# Substitutions in a minibinder against an HTH hxlR-type domain-containing protein

Target: MNAVAGFAPNVLAAECPSRQVLKHLTSQWGVLVMLALRDGTQRFSALRRRIGGVSERMLAQTLQVLEADGLVLRVAYPVVPPHVDYALTPLGMAAAQRVAELTGWIEAHLPELLAARG

Starting binder: SPADYLNSLSDEEFDEVAAKIRAKSMEKYGIENEEEAEAKGFDPLAYILVDSGMSEDEFLDYLEELA

Predicted starting complex, target first:
């Protein structure tokens, strides 16, 4: 980035804020949370059951960063006991579609990818 | 914050605290078992970690009651 074009995002630039969003979206758990939420609003326990291998701590941390990025919306209901749902924002849905295209490509080419590894 | 504190723990320490938080929270709300909690959409860890309304001081007091 130069001084005149300081607003132009560049994921290849180490200092660009886009790098943090990219990191969150491409992290192991970030990808999977985005995919799981494409199916609709879900509570924490449902996400945990759907995403094999994720710990409660990692899921909570992942939801927090995705919410801070504006990709996930947290909905807390005023009931007893407390009830919280998670959903994709409109921006999050758009991002999740791109994530799904990447993961879909991996799934479609998995035999070829595994054969290349020997 | 409560999430920051819990995120600083080892995996083993977190599991111990999480179990105590679940038990205490279910007692507080009169929930008899995990099936009832799930039917009501209640997950005490998600509530504590992402929004409980607790200050960190209130959370640390809460943890002392668990010890």
């Amino acid at each position: 980035m130069n001084a005149v074009a300081g607003f132009a995002p560049n994921v290849l630039a180490a200092e660009c804020p886009s790098r943090q969003v990219l990191k969150h979206l491409t992290s192991q758990w970030g990808v999977l949370v985005m995919l799981a939420l494409r199916d609709g609003t879900q509570r924490f326990s449902a996400l945990r059951r759907r995403i094999g291998g994720v710990s409660e701590r990692m899921l909570a941390q992942t939801l927090q960063v995705l919410e801070a990025d504006g990709l996930v919306l947290r909905v807390a209901y005023p009931v007893v006991p407390p009830h919280v749902d998670y959903a994709l924002t409109p921006l999050g849905m758009a991002a999740a579609q791109r994530v799904a295209e990447l993961t879909g490509w991996i799934e479609a080419h998995l035999p070829e990818l595994l054969a290349a590894r020997g | 914050s409560p999430a920051d504190y819990l995120n600083s723990l080892s995996d083993e320490e977190f599991d111990e605290v999480a179990a105590k938080i679940r038990a205490k929270s279910m007692e507080k709300y009169g929930i008899e078992n995990e099936e009832e909690a799930e039917a009501k959409g209640f997950d005490p860890l998600a509530y504590i970690l992402v929004d409980s309304g607790m200050s960190e001081d209130e959370f640390l007091d809460y943890l002392e009651e668990l010890a």

All structures and binding changes here are computed, not measured in the lab.

## A39D/F42Y/Y62E

Problem: The reference, meaning the best design so far, is the starting binder. Its loop residue Phe42 packs against target Pro81 and Pro82, while helical Ala39 and Tyr62 make no steady contact. Could A39D/F42Y/Y62E tighten its hold?

Solution: No, the predicted hold stays similar, and the reference stands. Tyr42 covers the same prolines and neither new acid engages the target, which may explain why little changes. Binder Leu49 loses a backbone hydrogen bond with target Gln64.

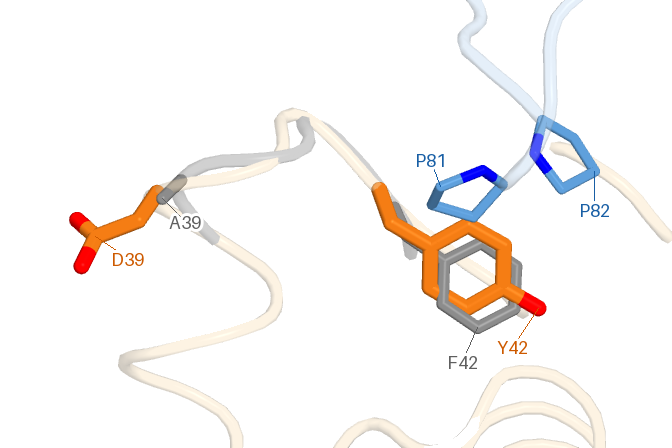
F42Y and A39D are shown with target Pro81 and Pro82, with old side chains gray, new ones orange and target residues blue. The close-ups each come from a single predicted structure, whose polar contacts are dashed; only those that persist from model to model count as bonds in the text.

## Y29I/K40H/F42I

Problem: Binder Tyr29, in helix 2, rests on target Val80, Pro81 and Pro82. Binder Lys40 touches Pro81, and Phe42 both prolines. Does Y29I/K40H/F42I leave binding intact?

Solution: No, it impairs predicted binding, and the variant has no reliable placement. Aromatic faces stack well on proline, so losing two is a plausible cause, though His40 may contribute.

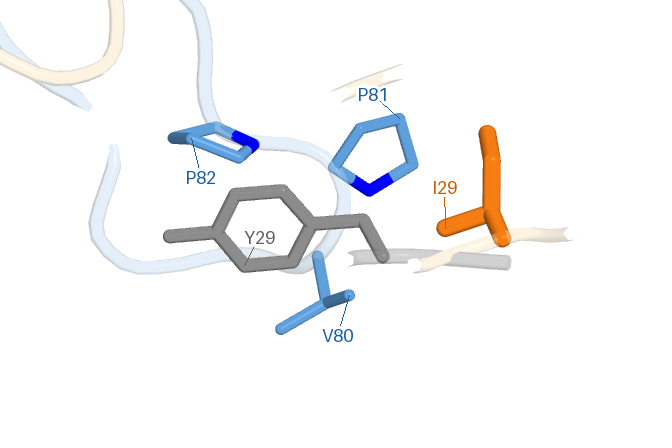
Y29I is shown with target Val80, Pro81 and Pro82.

## V50D

Problem: Binder Val50, just past helix 4, packs against target Gln64 and Arg74. What would you anticipate from V50D?

Solution: A predicted decline, with the binding position left uncertain. Although arginine offers an opposite charge, stripping water from a carboxylate is costly, and this spot probably suits nonpolar packing.

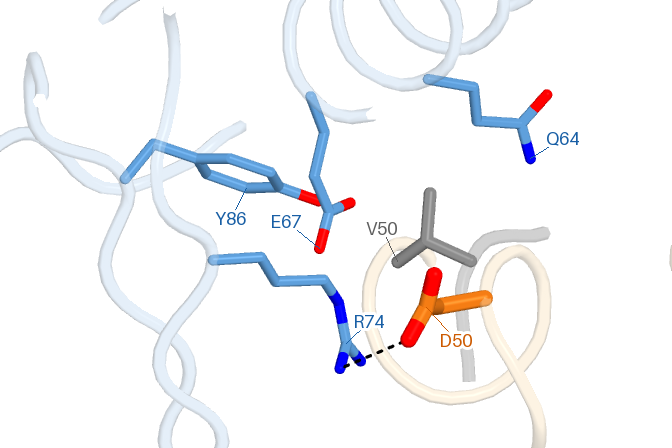
V50D is shown with target Gln64, Glu67, Arg74 and Tyr86.

## L6R/L49K/V50T

Problem: Binder Leu6 grazes target Arg57, Leu49 contacts target Ala60 and Gln64, and Val50 lies against target Gln64 and Arg74. Would dropping L6R/L49K/V50T from the panel mean missing a better binder?

Solution: No, predicted binding declines and no dependable complex emerges. Three hydrophobic residues become charged or polar, including one beside the target's positive Arg57, so any could be responsible.

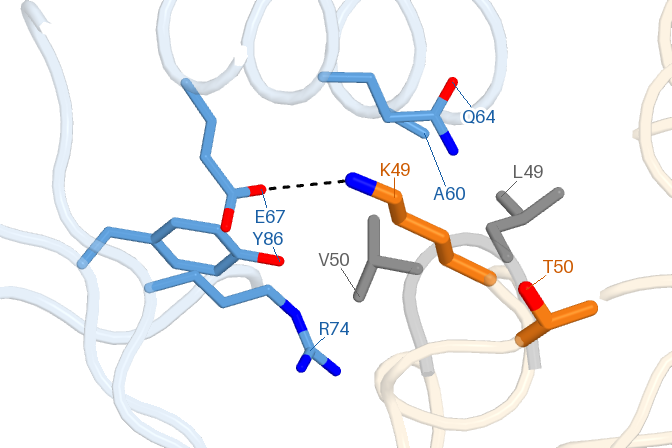
L49K and V50T are shown with target Ala60, Gln64 and Arg74.

## L9Y/F14Y/F42Y

Problem: Binder Leu9, in a loop, has a backbone hydrogen bond with target Arg57, against which Phe14 of helix 2 packs. Binder Phe42 covers target Pro81 and Pro82. Could L9Y/F14Y/F42Y give a tighter hold?

Solution: Yes, a far tighter predicted hold, and this variant becomes the reference. The tyrosines keep their predecessors' contacts. Binder Leu6 gains a backbone hydrogen bond with target Arg57, and binder Asp43 trades packing on target Phe44 for a salt bridge to Arg43 and a hydrogen bond to Ser45. Binder Leu49 loses its Gln64 bond and most contact with Ala60. The interface may settle differently, but no single substitution can be credited.

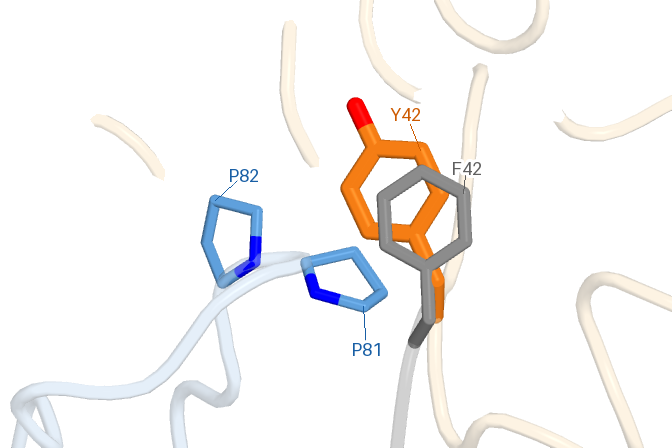
F42Y is shown with target Pro81 and Pro82.

## V50K

Problem: Binder Val50 now packs against target Phe44 and Ala60. Does V50K leave binding intact?

Solution: No, it severely impairs predicted binding, leaving no trustworthy arrangement. Both charges have now fared poorly here, suggesting a need for a compact hydrophobic side chain.

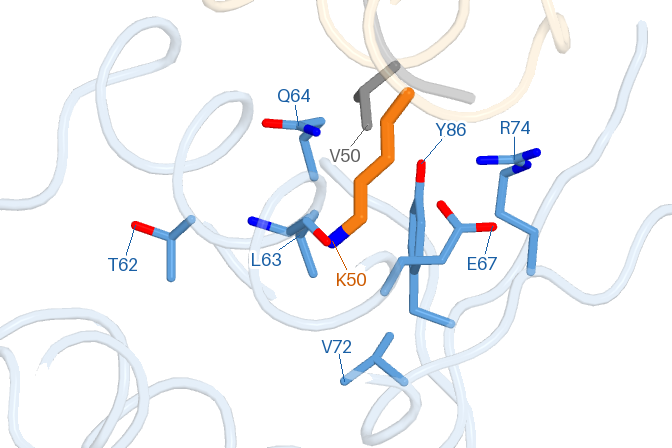
V50K, overlaid on the reference pose, is shown with target Leu63, Gln64, Glu67 and Arg74.

## S1M/Y14D/E38T

Problem: Binder Ser1 touches target Gln64, Tyr14 packs on target Arg57, and Glu38 in helix 3 pairs with target Arg43 and Arg49. What would you expect from S1M/Y14D/E38T?

Solution: A steep predicted decline, without a credible docking position. Removing the ring beside Arg57 or the acid between two arginines could hurt, and the effect of Met1 cannot be separated.

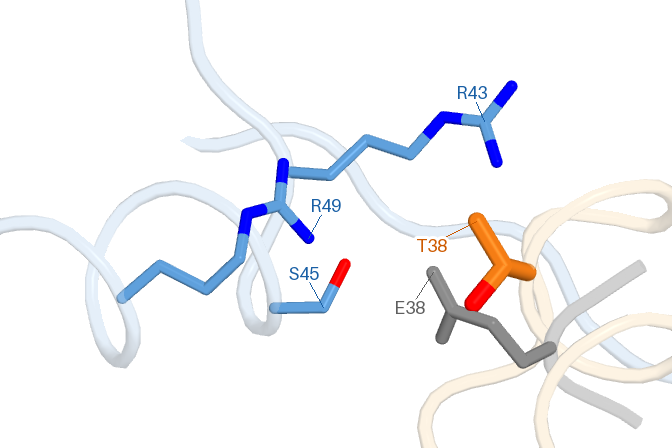
E38T is shown with target Arg43, Ser45 and Arg49.

## D4I/Y47I/L49M

Problem: Binder Asp4 hydrogen-bonds to target Gln61. In helix 4, Tyr47 packs on target Pro82 and Leu49 brushes target Ala60. Would skipping D4I/Y47I/L49M mean missing a better binder?

Solution: No, predicted binding falls sharply and the placement is unreliable. Isoleucine supplies neither aspartate's hydrogen bond nor tyrosine's flat face, so either loss may matter, as may Met49.

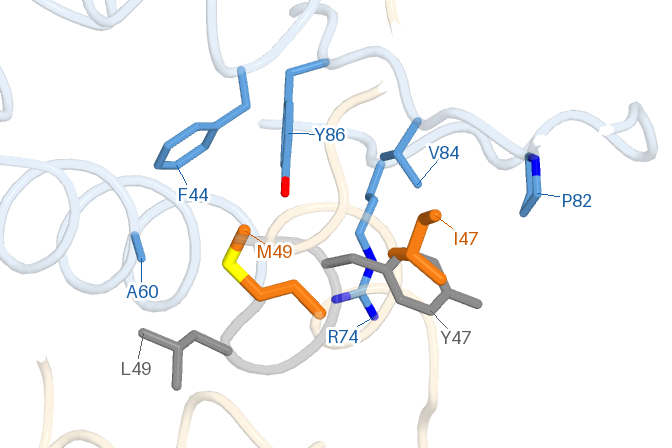
Y47I and L49M are shown with target Phe44, Ala60 and Pro82.

## N7Q

Problem: Binder Asn7, in helix 1, has a backbone hydrogen bond with target Arg57. Could N7Q tighten the hold?

Solution: Yes, the predicted hold is tighter, and this variant becomes the reference. Gln7 hydrogen-bonds to the backbone of target Arg57 and packs on Gln61, probably helped by its extra methylene. Binder Ala3 also gains packing on target Ala60, and Tyr14 a hydrogen bond to target Glu56.

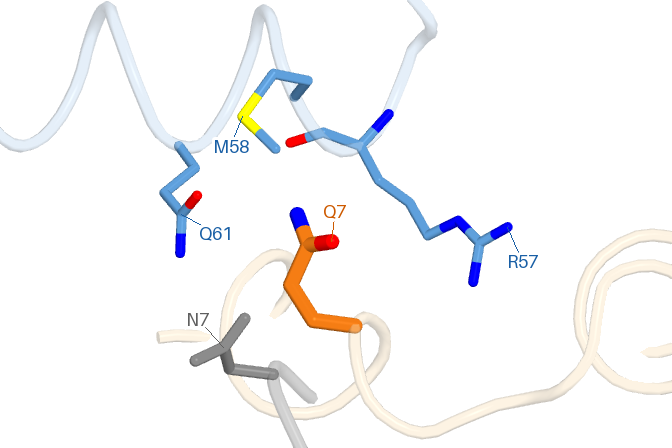
N7Q is shown with target Arg57, Met58 and Gln61.

## Y14W/A46Y/D51A

Problem: Binder Tyr14 contacts target Glu56 and Arg57, and Ala46 sits against target Phe44. Binder Asp51, in a loop, has a backbone hydrogen bond with target Arg74, packs on Val84 and Tyr86, and hydrogen-bonds to Tyr86. Does Y14W/A46Y/D51A leave binding intact?

Solution: No, predicted binding suffers badly, and no convincing complex forms. Two hydrogen-bonding groups disappear and Tyr46 may crowd target Phe44, giving several possible causes.

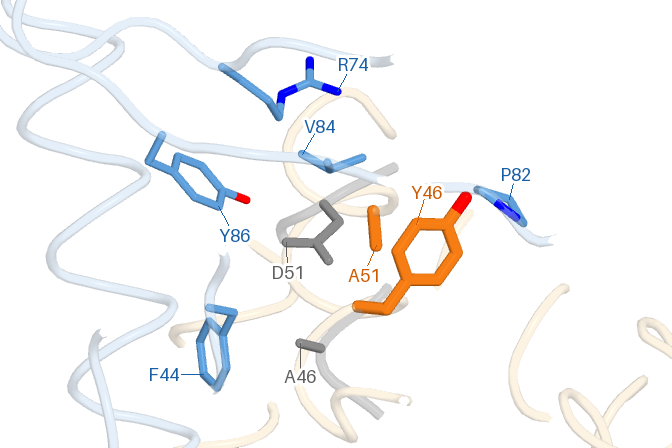
D51A and A46Y, overlaid on the reference pose, are shown with target Phe44, Arg74, Val84 and Tyr86.

## D11W/V50A/D51E

Problem: Binder Asp11, in helix 2, forms a salt bridge with target Arg57. Binder Val50 meets target Phe44 and Ala60, and Asp51 meets Arg74, Val84 and Tyr86. What would you anticipate from D11W/V50A/D51E?

Solution: A large predicted decline, with no settled position. Tryptophan cannot form the salt bridge, alanine fills less space, and glutamate may overreach. Their shares are unknown.

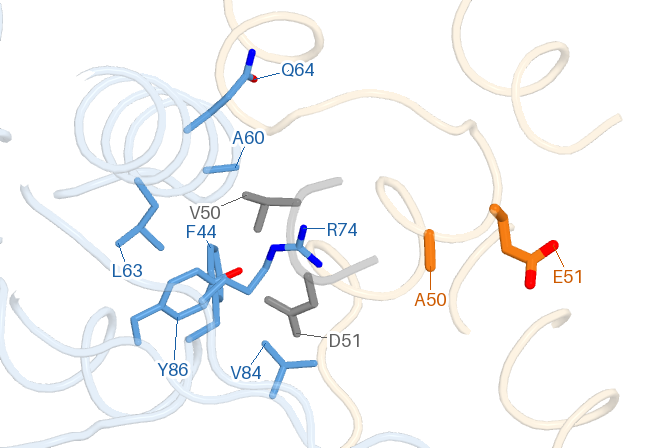
V50A and D51E, overlaid on the reference pose, are shown with target Phe44, Ala60, Arg74 and Tyr86.

## D4K/D11E/D43Y

Problem: Binder Asp4 bonds to target Gln61, Asp11 pairs with target Arg57, and the binder's loop residue Asp43 engages target Arg43 and Ser45. Would omitting D4K/D11E/D43Y mean missing a better binder?

Solution: No, predicted binding drops heavily and the arrangement is uncertain. Removing two acids and adding a lysine probably suits this arginine-rich surface poorly, though the longer Glu11 could also matter.

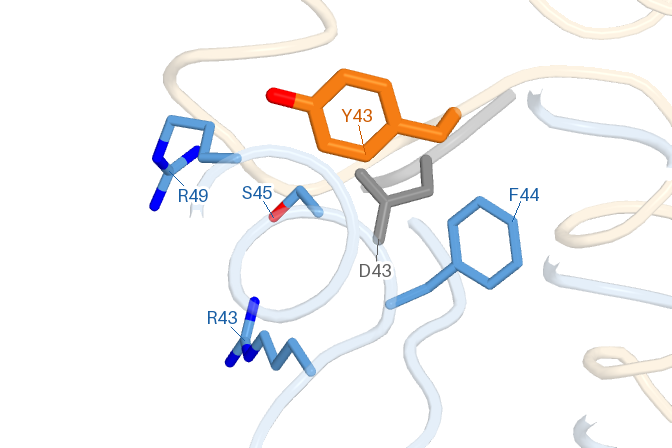
D43Y is shown with target Arg43, Phe44, Ser45 and Arg49.

## D51N

Problem: Binder Asp51 lies against target Val84 and Tyr86, with hydrogen bonds involving Arg74 and Tyr86. Could D51N give a tighter hold?

Solution: No, the predicted hold is far looser. Asn51 retains only the Val84 packing. Binder Ala3 loses contact with target Ala60 and Gln61, and Asp4 its Gln61 bond, although Gln7 gains a backbone hydrogen bond with target Arg57. Since asparagine is almost aspartate's size, the carboxylate itself appears important.

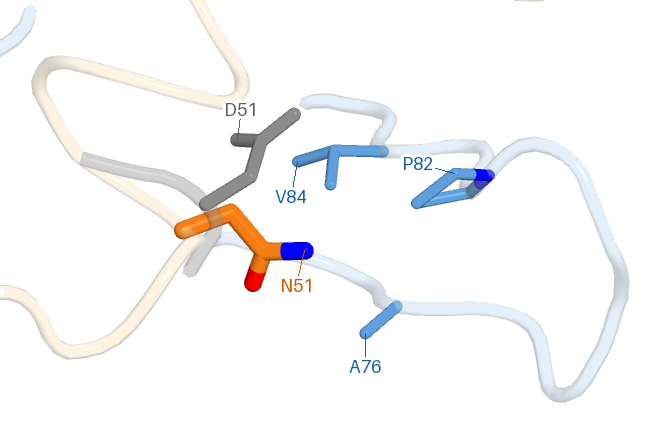
D51N, with the old binder overlaid on the new pose, is shown with target Ala76, Pro82 and Val84.

## L6N/S10F/Y14N

Problem: Binder Leu6 packs on target Arg57 and shares a backbone hydrogen bond with it. Binder Ser10 skims that arginine, while Tyr14 contacts both it and target Glu56. Does L6N/S10F/Y14N leave binding intact?

Solution: No, it greatly impairs predicted binding, and the variant cannot be placed reliably. Together, two smaller polar residues and a bulky Phe10 probably disrupt the cradle around Arg57.

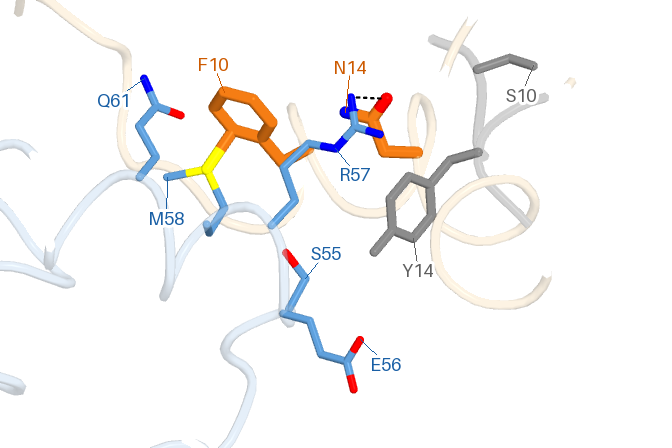
Y14N and S10F are shown with target Glu56, Arg57 and Gln61.

## Y9E/Y42Q/D51W

Problem: Binder Tyr9 has a backbone hydrogen bond with target Arg57, Tyr42 covers target Pro81 and Pro82, and Asp51 contacts target Arg74, Val84 and Tyr86. What would you expect from Y9E/Y42Q/D51W?

Solution: A marked predicted decline, again without a dependable complex. Losing the carboxylate at 51 may suffice, judging by D51N, but two aromatic rings also disappear.

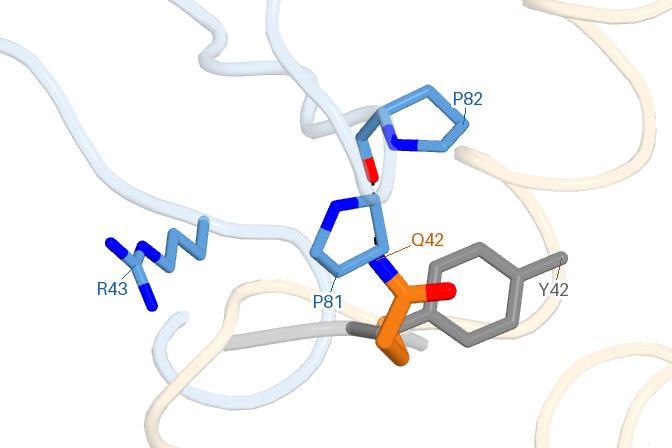
Y42Q is shown with target Arg43, Pro81 and Pro82.

## S1M

Problem: Binder Ser1, at the amino terminus, now hydrogen-bonds to target Gln64. Would dropping S1M from the panel mean missing a better binder?

Solution: No, predicted binding declines greatly. Met1 merely packs on target Gln64, and binder Tyr14 loses its bond to target Glu56. Serine's hydroxyl may help anchor this end, though these contacts hardly explain so large an effect.

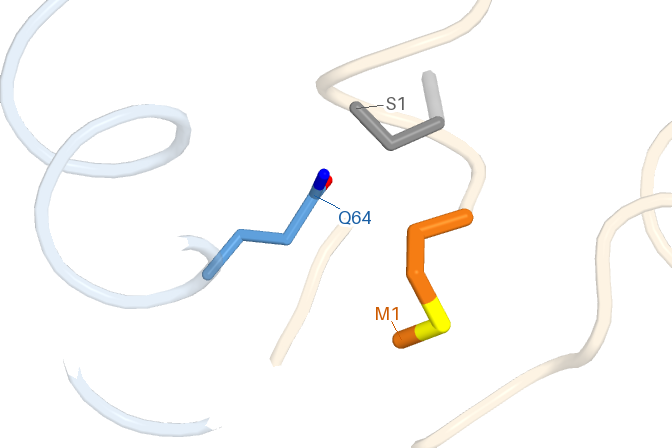
S1M is shown with target Gln64.

## What the target wants

The best design carries N7Q/L9Y/F14Y/F42Y and is predicted to bind far better than the start, with a confidently modelled interface.

Final binder: SPADYLQSYSDEEYDEVAAKIRAKSMEKYGIENEEEAEAKGYDPLAYILVDSGMSEDEFLDYLEELA

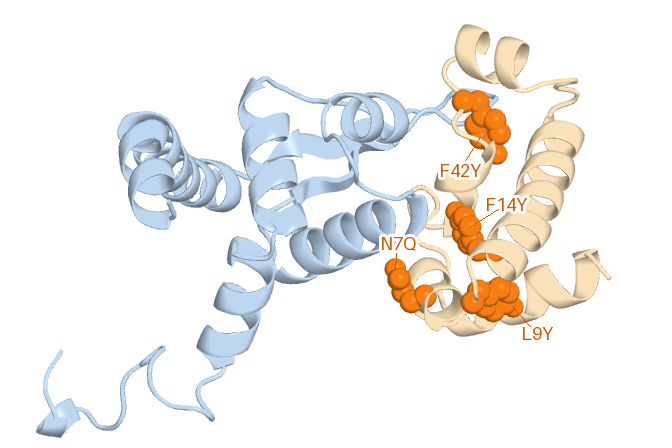
The whole final complex shows the target in pale blue, the binder in pale orange and side chains that differ from the start as orange spheres.

Single substitutions give the clearest guidance. The predictions favor glutamine at binder position 7, reaching target Arg57 and Gln61, and serine at 1, bonding to target Gln64. They also favor valine at 50, against target Phe44 and Ala60, and aspartate at 51, beside target Arg74 and Tyr86.

Evidence elsewhere comes from combined substitutions. Around target Arg57, the predictions favor binder Leu6, Tyr9, Asp11 and Tyr14, the last also bonding to target Glu56. They favor aromatic rings at binder positions 29, 42 and 47 over the target's proline loop, acids at 38 and 43 facing its arginines, and Asp4 beside its Gln61.

The predictions argue against charge at binder position 50, a neutral amide at 51 and methionine at 1. More tentatively, they discourage removing the interface's acids or rings, or adding bulk at Ala46.